# Reading the interface between a minibinder and ester cyclase

The target, ester cyclase: MLFTHEYSVIQDVLTPDFVDHFAPPWDPPGREGVAHRFGQAADALTTRRVEVVVSVCEGDILAQAIELHFEHTGEFMGLPPTGRAFTIGGSNTFRFREGRIAEHWGVFDVAKIPDLLAAAPGPEGGWSSMWEPGAPHGGRPANGAPGPG

The starting minibinder: MELIIRLLLRDGSIRERRYELDDRASFYEVLLAVTLAAFEEPMADAGIPPDASPLGGRGRRLIERLERRRR

A model of the two together, with the target as the first chain:
């Protein structure tokens, strides 16, 4: 089963006492938190592209800049799927011990996601008919749609 | 699914690796593959081959599995 295999990989890669320093305080600690966060994202987002923009290693530290390109294809944060594409940037710093990841510091710009999804209002049908020729006032909300935040 | 990894090597050059992964690969598997590759490639840059790394090449094998599962 893929889920069982993925958990086995977490155990192979992360130390038993793994610490995720910047994990949200409401998440499970350590390795369980990694599995939890991956599971939540997998149900809502389709990954279209992953870029490790740059990474550097010095001693037992790996630092990387990363970009994740998603499409909103499932329910996420109470929102039904919008089909919108968006990019989240972040950085990861890892400390290794005996070839496994012992510590992680991760910062991702996830706070902007609700605004990105809300700032692109109207799923496919409603928005396109509102702005297409021949629908000048069908749902005639204000024309000054806000720009991206 | 496209995976792109760029590594800054000690000589100042950038190594880019691109993979086309199976669309049925789980998001979880893809993110683990990225993490494993980011781990094993710096060891190779420091002179430790992937097969000799503490993961024994598991990152490379996971990526290869995600690429080749669809023959």
């Amino acid at each position: 089963m893929l889920f069982t295999h993925e958990y086995s990989v977490i155990q192979d890669v992360l130390t038993p006492d793994f610490v995720d320093h910047f994990a949200p305080p409401w998440d499970p600690p350590g390795r369980e938190g990694v599995a939890h966060r991956f599971g939540q994202a997998a149900d809502a987002l389709t990954t279209r592209r992953v870029e490790v923009v740059v990474s550097v290693c010095e001693g037992d530290i790996l630092a990387q800049a990363i970009e994740l390109h998603f499409e909103h294809t499932g329910e996420f944060m109470g929102l039904p799927p919008t089909g919108r594409a968006f990019t989240i940037g972040g950085s990861n710093t890892f400390r290794f011990r005996e070839g496994r990841i012992a510590e992680h510091w991760g910062v991702f710009d996830v706070a902007k996601i609700p605004d990105l999804l809300a700032a692109a209002p109207g799923p496919e049908g409603g928005w396109s008919s509102m702005w297409e020729p021949g629908a000048p006032h069908g749902g005639r909300p204000a024309n000054g749609a806000p720009g991206p935040g | 699914m496209e995976l792109i990894i760029r590594l800054l090597l000690r000589d100042g050059s950038i190594r880019e690796r691109r993979y086309e992964l199976d669309d049925r690969a789980s998001f979880y598997e893809v993110l683990l593959a990225v993490t494993l590759a980011a781990f094993e490639e710096p060891m190779a840059d420091a002179g430790i081959p992937p097969d000799a790394s503490p993961l024994g090449g598991r990152g490379r094998r996971l990526i290869e599995r995600l690429e080749r599962r669809r023959r």

All structures and binding effects here are computed predictions, not experimental findings.

## The first helix and its surroundings

In step 1, there was reason to expect that F27L+P54V made binding stronger. On the binder's first helix, Phe27 had rested against target Ala41, Thr47 and Phe70. Leu27 settled against Leu68 and Phe70, a hydrophobic patch that may suit a smaller side chain. In a binder loop, Val54 only grazed the target, as proline had. I could not divide the credit, and both mutations entered the working design.

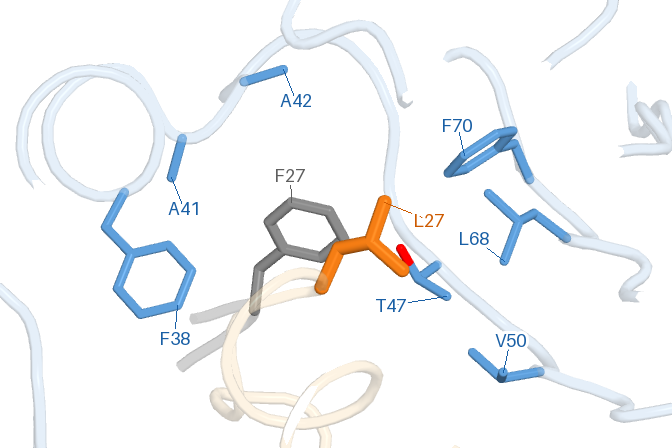
F27L near target Thr47, Leu68 and Phe70, with the old side chain gray, the new one orange and target residues blue. Here and below, any dashes link polar atoms that lie close in one sampled model; the description keeps to bonds found in a majority of the models.

Carrying T35A in step 2, the design was predicted to be a much stronger binder. Threonine and alanine both touched target Phe94, while elsewhere on the helix, binder Leu32 gained contact with target Leu14. My inference was that a lone methyl group let the helix seat closely without burying a hydroxyl against a hydrophobic surface. Ala35 was carried forward.

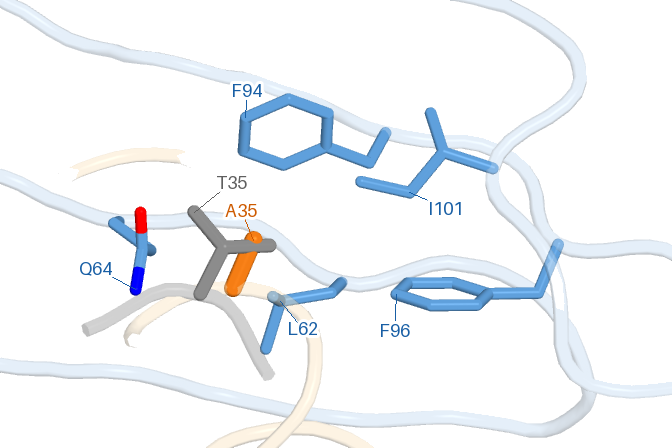
T35A among target Leu62, Gln64, Phe94, Phe96 and Ile101.

The way I saw it, step 3, R24S+V34R, was a large predicted loss for binding. Ser24 gave up the binder loop's contact with target Phe3. On the helix, Arg34 pressed against target Val52 and Ile66, where valine had hardly reached the surface, and the binder shifted. A long, charged side chain may have suited those hydrophobic residues poorly, though either mutation could have been responsible. Neither was kept.

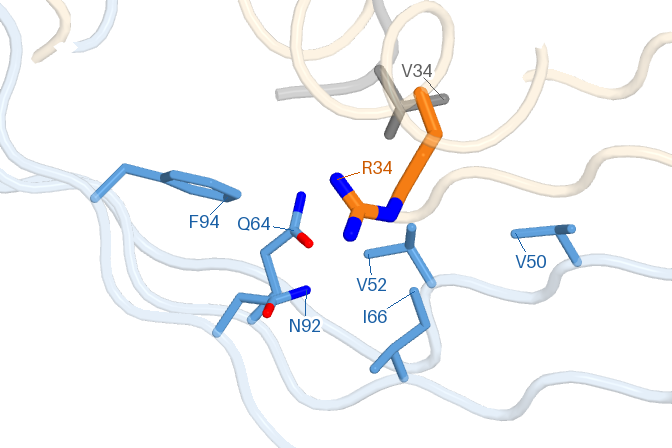
V34R facing target Val52, Gln64 and Ile66.

At step 4, there was reason to expect much weaker binding from Y28D+F39M. Binder Tyr28 had lain across target Val34, Ala35 and Phe38, of which aspartate retained only Phe38. Farther along the helix, Met39 kept phenylalanine's contacts with target Cys57 and Phe96 but lost Asp60. Thinner packing may have contributed, and the pair was dropped.

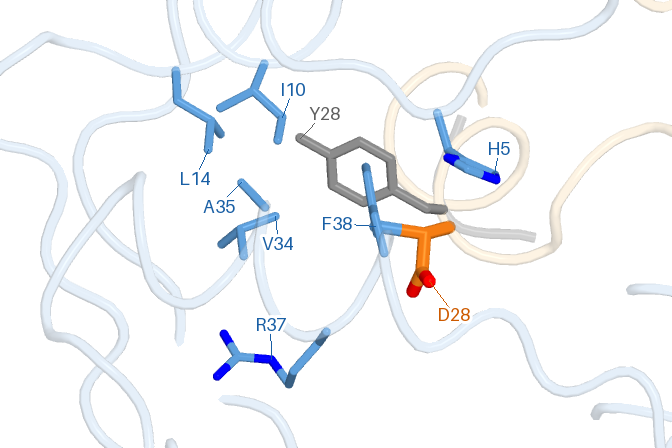
Y28D beside target Val34, Ala35 and Phe38.

With Y28F+F39M in step 5, the binder was expected to bind much like the working design. Phe28 kept an aromatic ring against target Val34 and Phe38 and reached Glu6 and Ile10, while Met39 added target Leu62. Since both this step and the previous one included methionine, suspicion for that loss fell on Asp28, at least in this background. The working design stayed put.

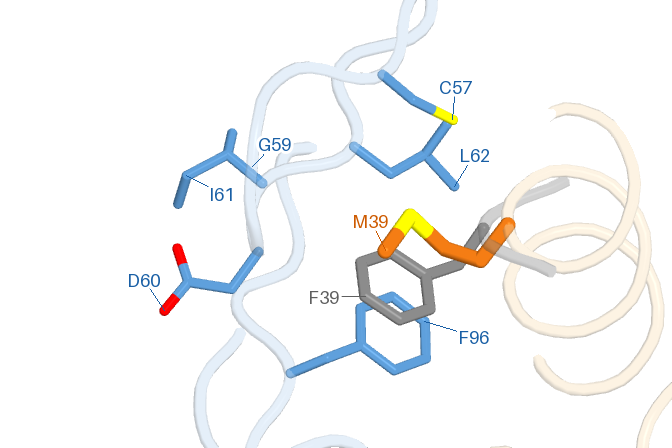
F39M near target Cys57, Asp60, Leu62 and Phe96.

## The strand edge and the hydrophobic face

I read step 6, L7V+P42R, as a predicted gain for binding. On the binder's first strand, Val7 packed against target Ser55, which leucine had only brushed, and neighbouring Arg6 gained a backbone hydrogen bond to that serine. Arg42 reached target Cys57, where proline had made no lasting contact. Valine favors strands and proline disrupts helices, so either mutation may have helped. Both joined the working design.

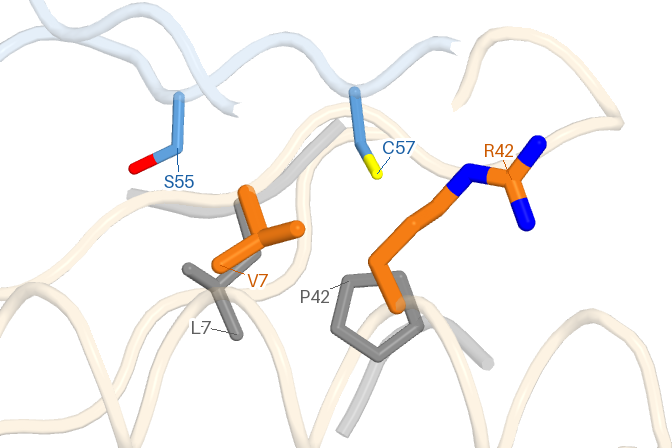
L7V+P42R with target Ser55 and Cys57.

Step 7, A35T+A46E, gave reason to expect far weaker binding. Thr35 touched target Phe96 and Ile101 as well as alanine's partner, Phe94, while binder position 46 made no steady contact either way. Given step 2, I suspected that threonine's extra contacts meant crowding, although Glu46 was never tested alone. Both were discarded.

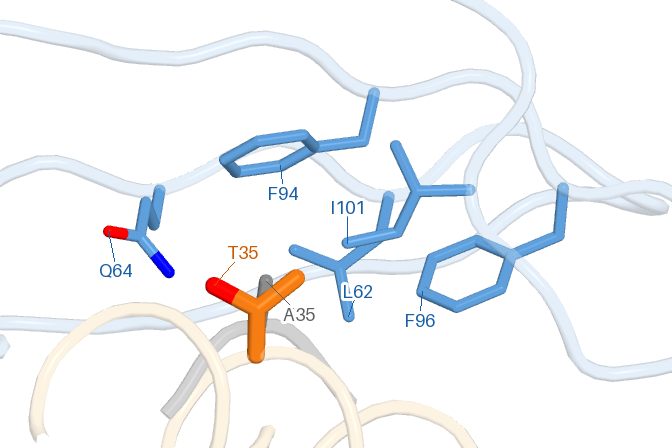
A35T against target Phe94, Phe96 and Ile101.

Carrying L31I+L32M in step 8, the binder was predicted to be no different in strength from the working design. Ile31, like leucine, merely skimmed the target's sheet. Met32 kept target Leu14 and traded Val13 for Phe94 and Ile101. One hydrophobic arrangement apparently served as well as another, and neither mutation was adopted.

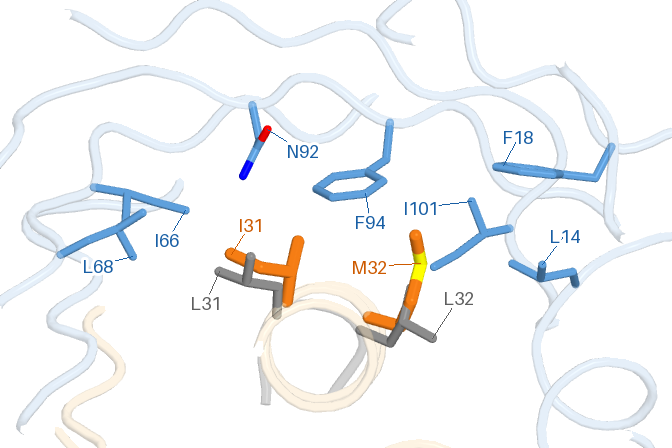
L31I+L32M near target Leu14, Ile66, Phe94 and Ile101.

## Around target Val13 and Phe96

To my eye, step 9, F39Y+L62F, was a non-event for predicted binding. Tyr39 held target Cys57 and Phe96 but lost Asp60. On the binder's second helix, Phe62 extended leucine's contact with target Val9 to Val13 and Phe38. The broader packing brought no evident reward, and the pair was left behind.

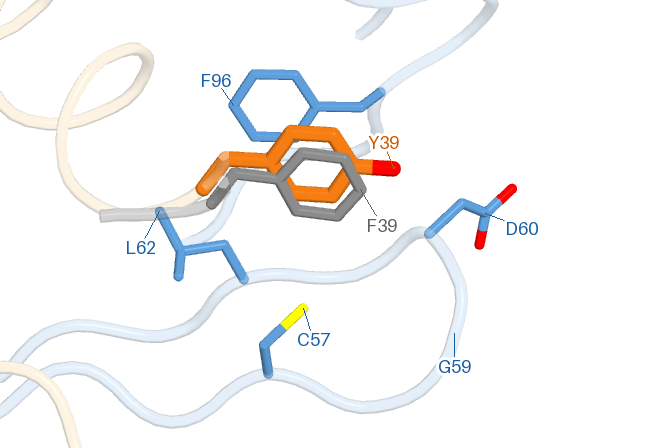
F39Y beside target Cys57, Asp60 and Phe96.

In step 10, there was reason to expect that E29Q+L36Y made binding neither stronger nor weaker. Gln29 exchanged a hydrogen bond to target His5 and contact with Val9 for packing against Phe38. Tyr36 preserved leucine's contacts with target Val13, Phe96 and Ile101 and added hydrogen bonds to the target's backbone. Such bonds may only repay the cost of displacing water. Neither mutation was retained.

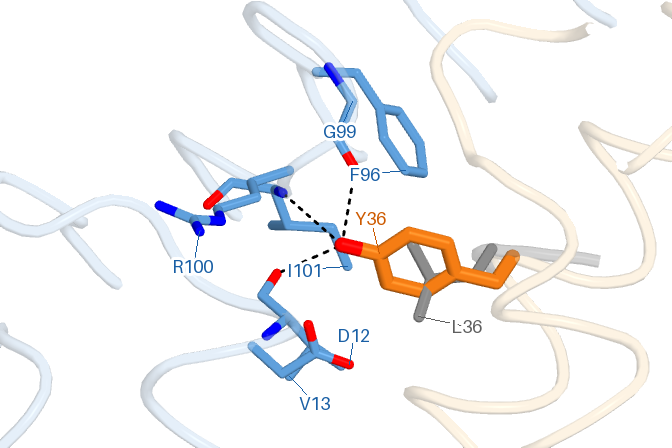
L36Y among target Val13, Phe96, Gly99 and Ile101.

With L36K+F39S in step 11, the design was modelled as a far weaker binder. Lys36 still touched target Val13 and hydrogen-bonded to the Gly99 backbone, but lost Phe96 and Ile101. Ser39 retained only target Phe96. Putting polar side chains at both positions probably undermined the hydrophobic patch, and the pair was rejected.

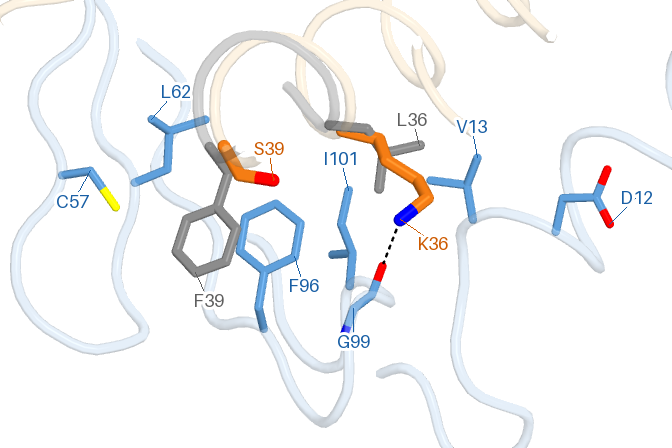
L36K+F39S near target Val13, Cys57, Phe96 and Ile101.

## The paired strand and the helix beside it

As I saw it, step 12, I4V+E29K, left predicted binding about level. Val4 preserved the backbone hydrogen bonds to target Val50 and Val52, as one might expect of another β-branched residue. Lys29 replaced glutamate's contacts at target His5 and Val9 with a salt bridge to Glu6 and packing against Phe38, perhaps an even trade. Nothing was carried forward.

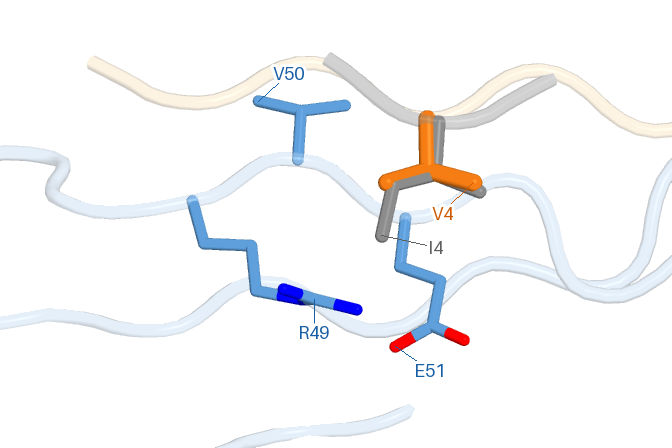
I4V alongside target Arg49, Val50 and Glu51.

For I4F+A35H, step 13, there was reason to expect much weaker binding. No reliable bound arrangement emerged, so there were no new contacts to explain it. Ile4 had paired with the target's strand, and Ala35 had sat against target Phe94. Histidine may have been too bulky where even threonine seemed unwelcome, but Phe4 could also have contributed. Both were dropped.

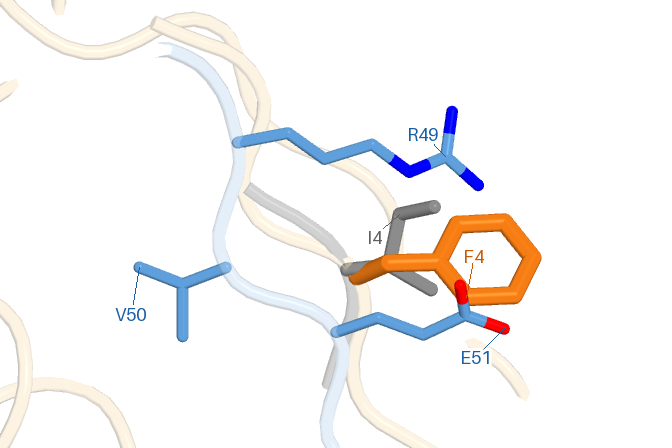
I4F with target Arg49, Val50 and Glu51.

Carrying Y28E+L36V in step 14, the binder was expected to roughly match the working design, which stayed unchanged. Where tyrosine had leaned on target Phe38, Glu28 hydrogen-bonded to that residue's backbone and touched target Val34 and Ala35. Val36 kept leucine's partners, suggesting that a shorter hydrophobic side chain sufficed.

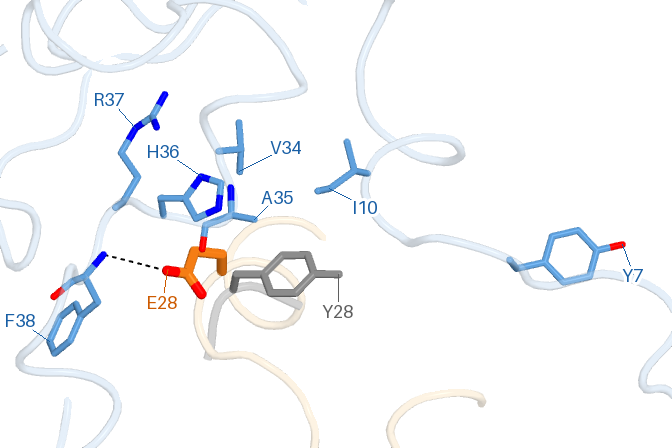
Y28E beside target Val34, Ala35 and Phe38.

I took step 15, L36V+V54L, to be a non-event for computed binding. Val36 again met target Val13, Phe96 and Ile101, while neither valine nor leucine at binder position 54 engaged the target steadily. The contacts were essentially preserved, and neither mutation was kept.

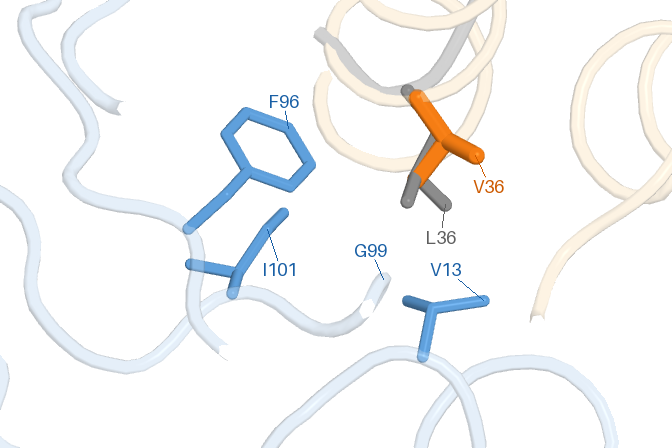
L36V among target Val13, Phe96, Gly99 and Ile101.

At step 16, there was reason to expect that R6F+M43A made binding far weaker. Phe6 still lay against target Glu51 and Val53, but lost arginine's salt bridge to Glu51 and the backbone hydrogen bonds to Ser55. Ala43 gave up only a glancing contact with target Gly59. I therefore suspected loosening of the paired strand, though the mutations were not separated. The pair was rejected.

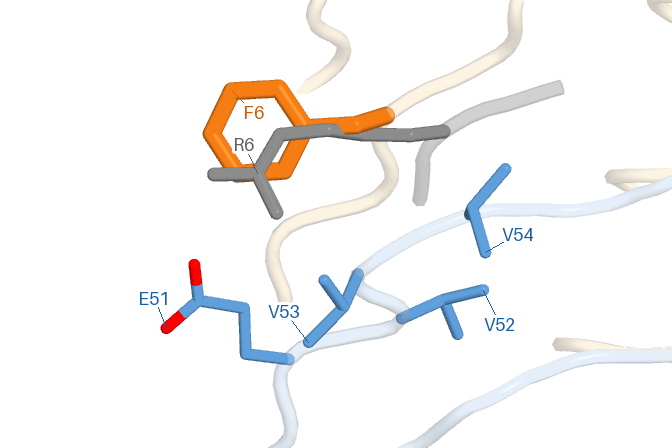
R6F along target Glu51, Val52, Val53 and Val54.

With Y28D+F39M again in step 17, the binder was predicted to be about as strong as the working design. Asp28 touched target Phe38, by now tyrosine's only firm partner, and Met39 again lost target Asp60. Unlike in step 4, the binder already carried L7V+P42R, so the cost of this pair apparently depended on its background. It was not adopted.

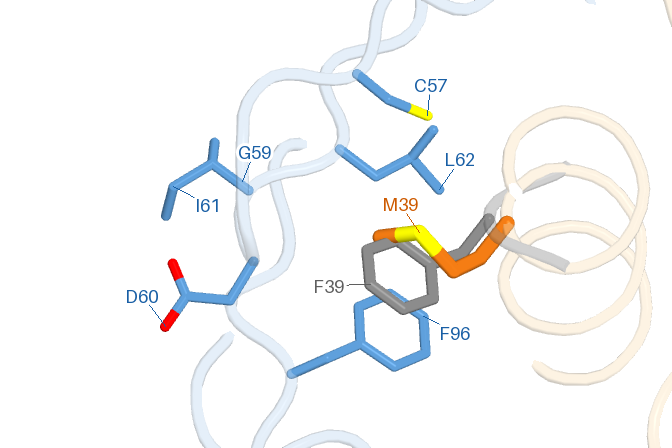
F39M facing target Cys57, Asp60 and Phe96.

The way I saw it, E2D alone, step 18, made little difference to predicted binding. Asp2 lost glutamate's salt bridge with target Arg49 but kept the backbone hydrogen bonds to Arg48 and Val50. That suggested the salt bridge was dispensable here. The working design retained Glu2.

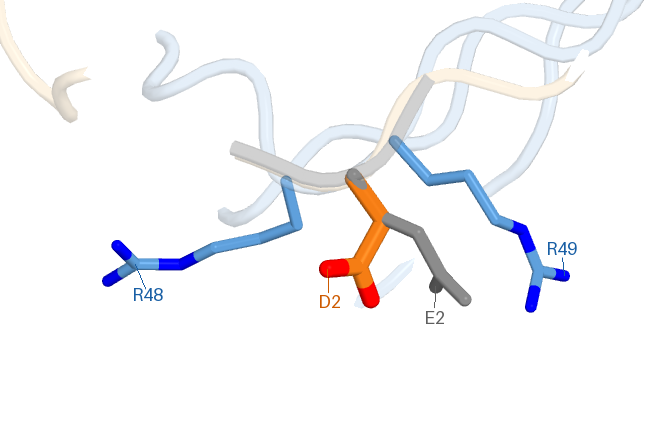
E2D beside target Arg48 and Arg49.

In step 19, there was reason to expect neither stronger nor weaker binding from E2D+F39A. Asp2 behaved as before, and Ala39 touched target Phe96 while losing Cys57 and Asp60. The aromatic ring thus seemed optional, which made Lys36 the likelier cause of the loss in step 11, without clearing serine. Neither mutation was taken up.

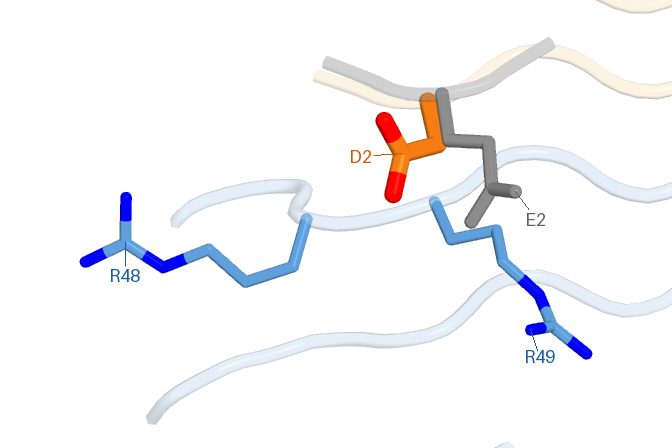
E2D with target Arg48 and Arg49.

## What this target wants from a binder

The best design overall carried L7V+F27L+T35A+P42R+P54V. It had a confidently modelled interface and was predicted to bind far better than the start.

Its sequence: MELIIRVLLRDGSIRERRYELDDRASLYEVLLAVALAAFEERMADAGIPPDASVLGGRGRRLIERLERRRR

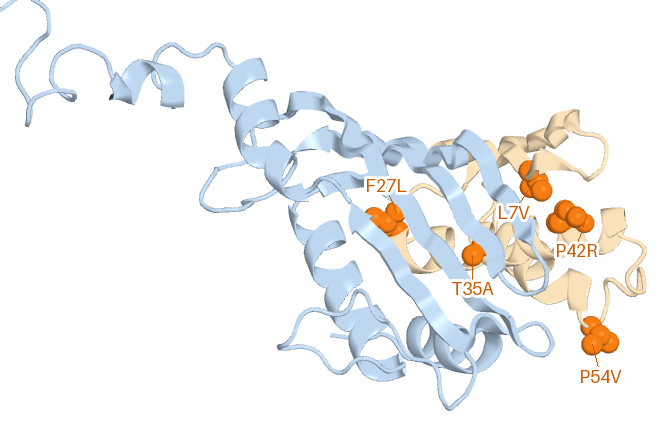
The whole final complex, with the target pale blue, the binder pale orange and side chains that differ from the start as orange spheres.

The predictions favored a binder strand paired through positions 2, 4, 6 and 8 with the target's backbone from Arg48 to Ser55. Conservative swaps passed at positions 2 and 4, whereas Arg6, with its salt bridge to target Glu51, looked worth preserving. Val7 and Arg42 were favored together, beside target Ser55 and Cys57.

On the binder's first helix, the clearest preference was for tiny alanine at position 35, against target Phe94. Position 36 accepted leucine, valine or tyrosine, all able to cover target Val13, Phe96 and Ile101. Leu27, against target Leu68 and Phe70, was favored in company with binder Val54. Positions 29, 31 and 32 were forgiving, as were 28 and 39 once Val7 and Arg42 were present.

The predictions argued against extra bulk at binder position 35 and, more tentatively because those mutations came in pairs, against positive charge at 34 or 36 and against giving up Arg6.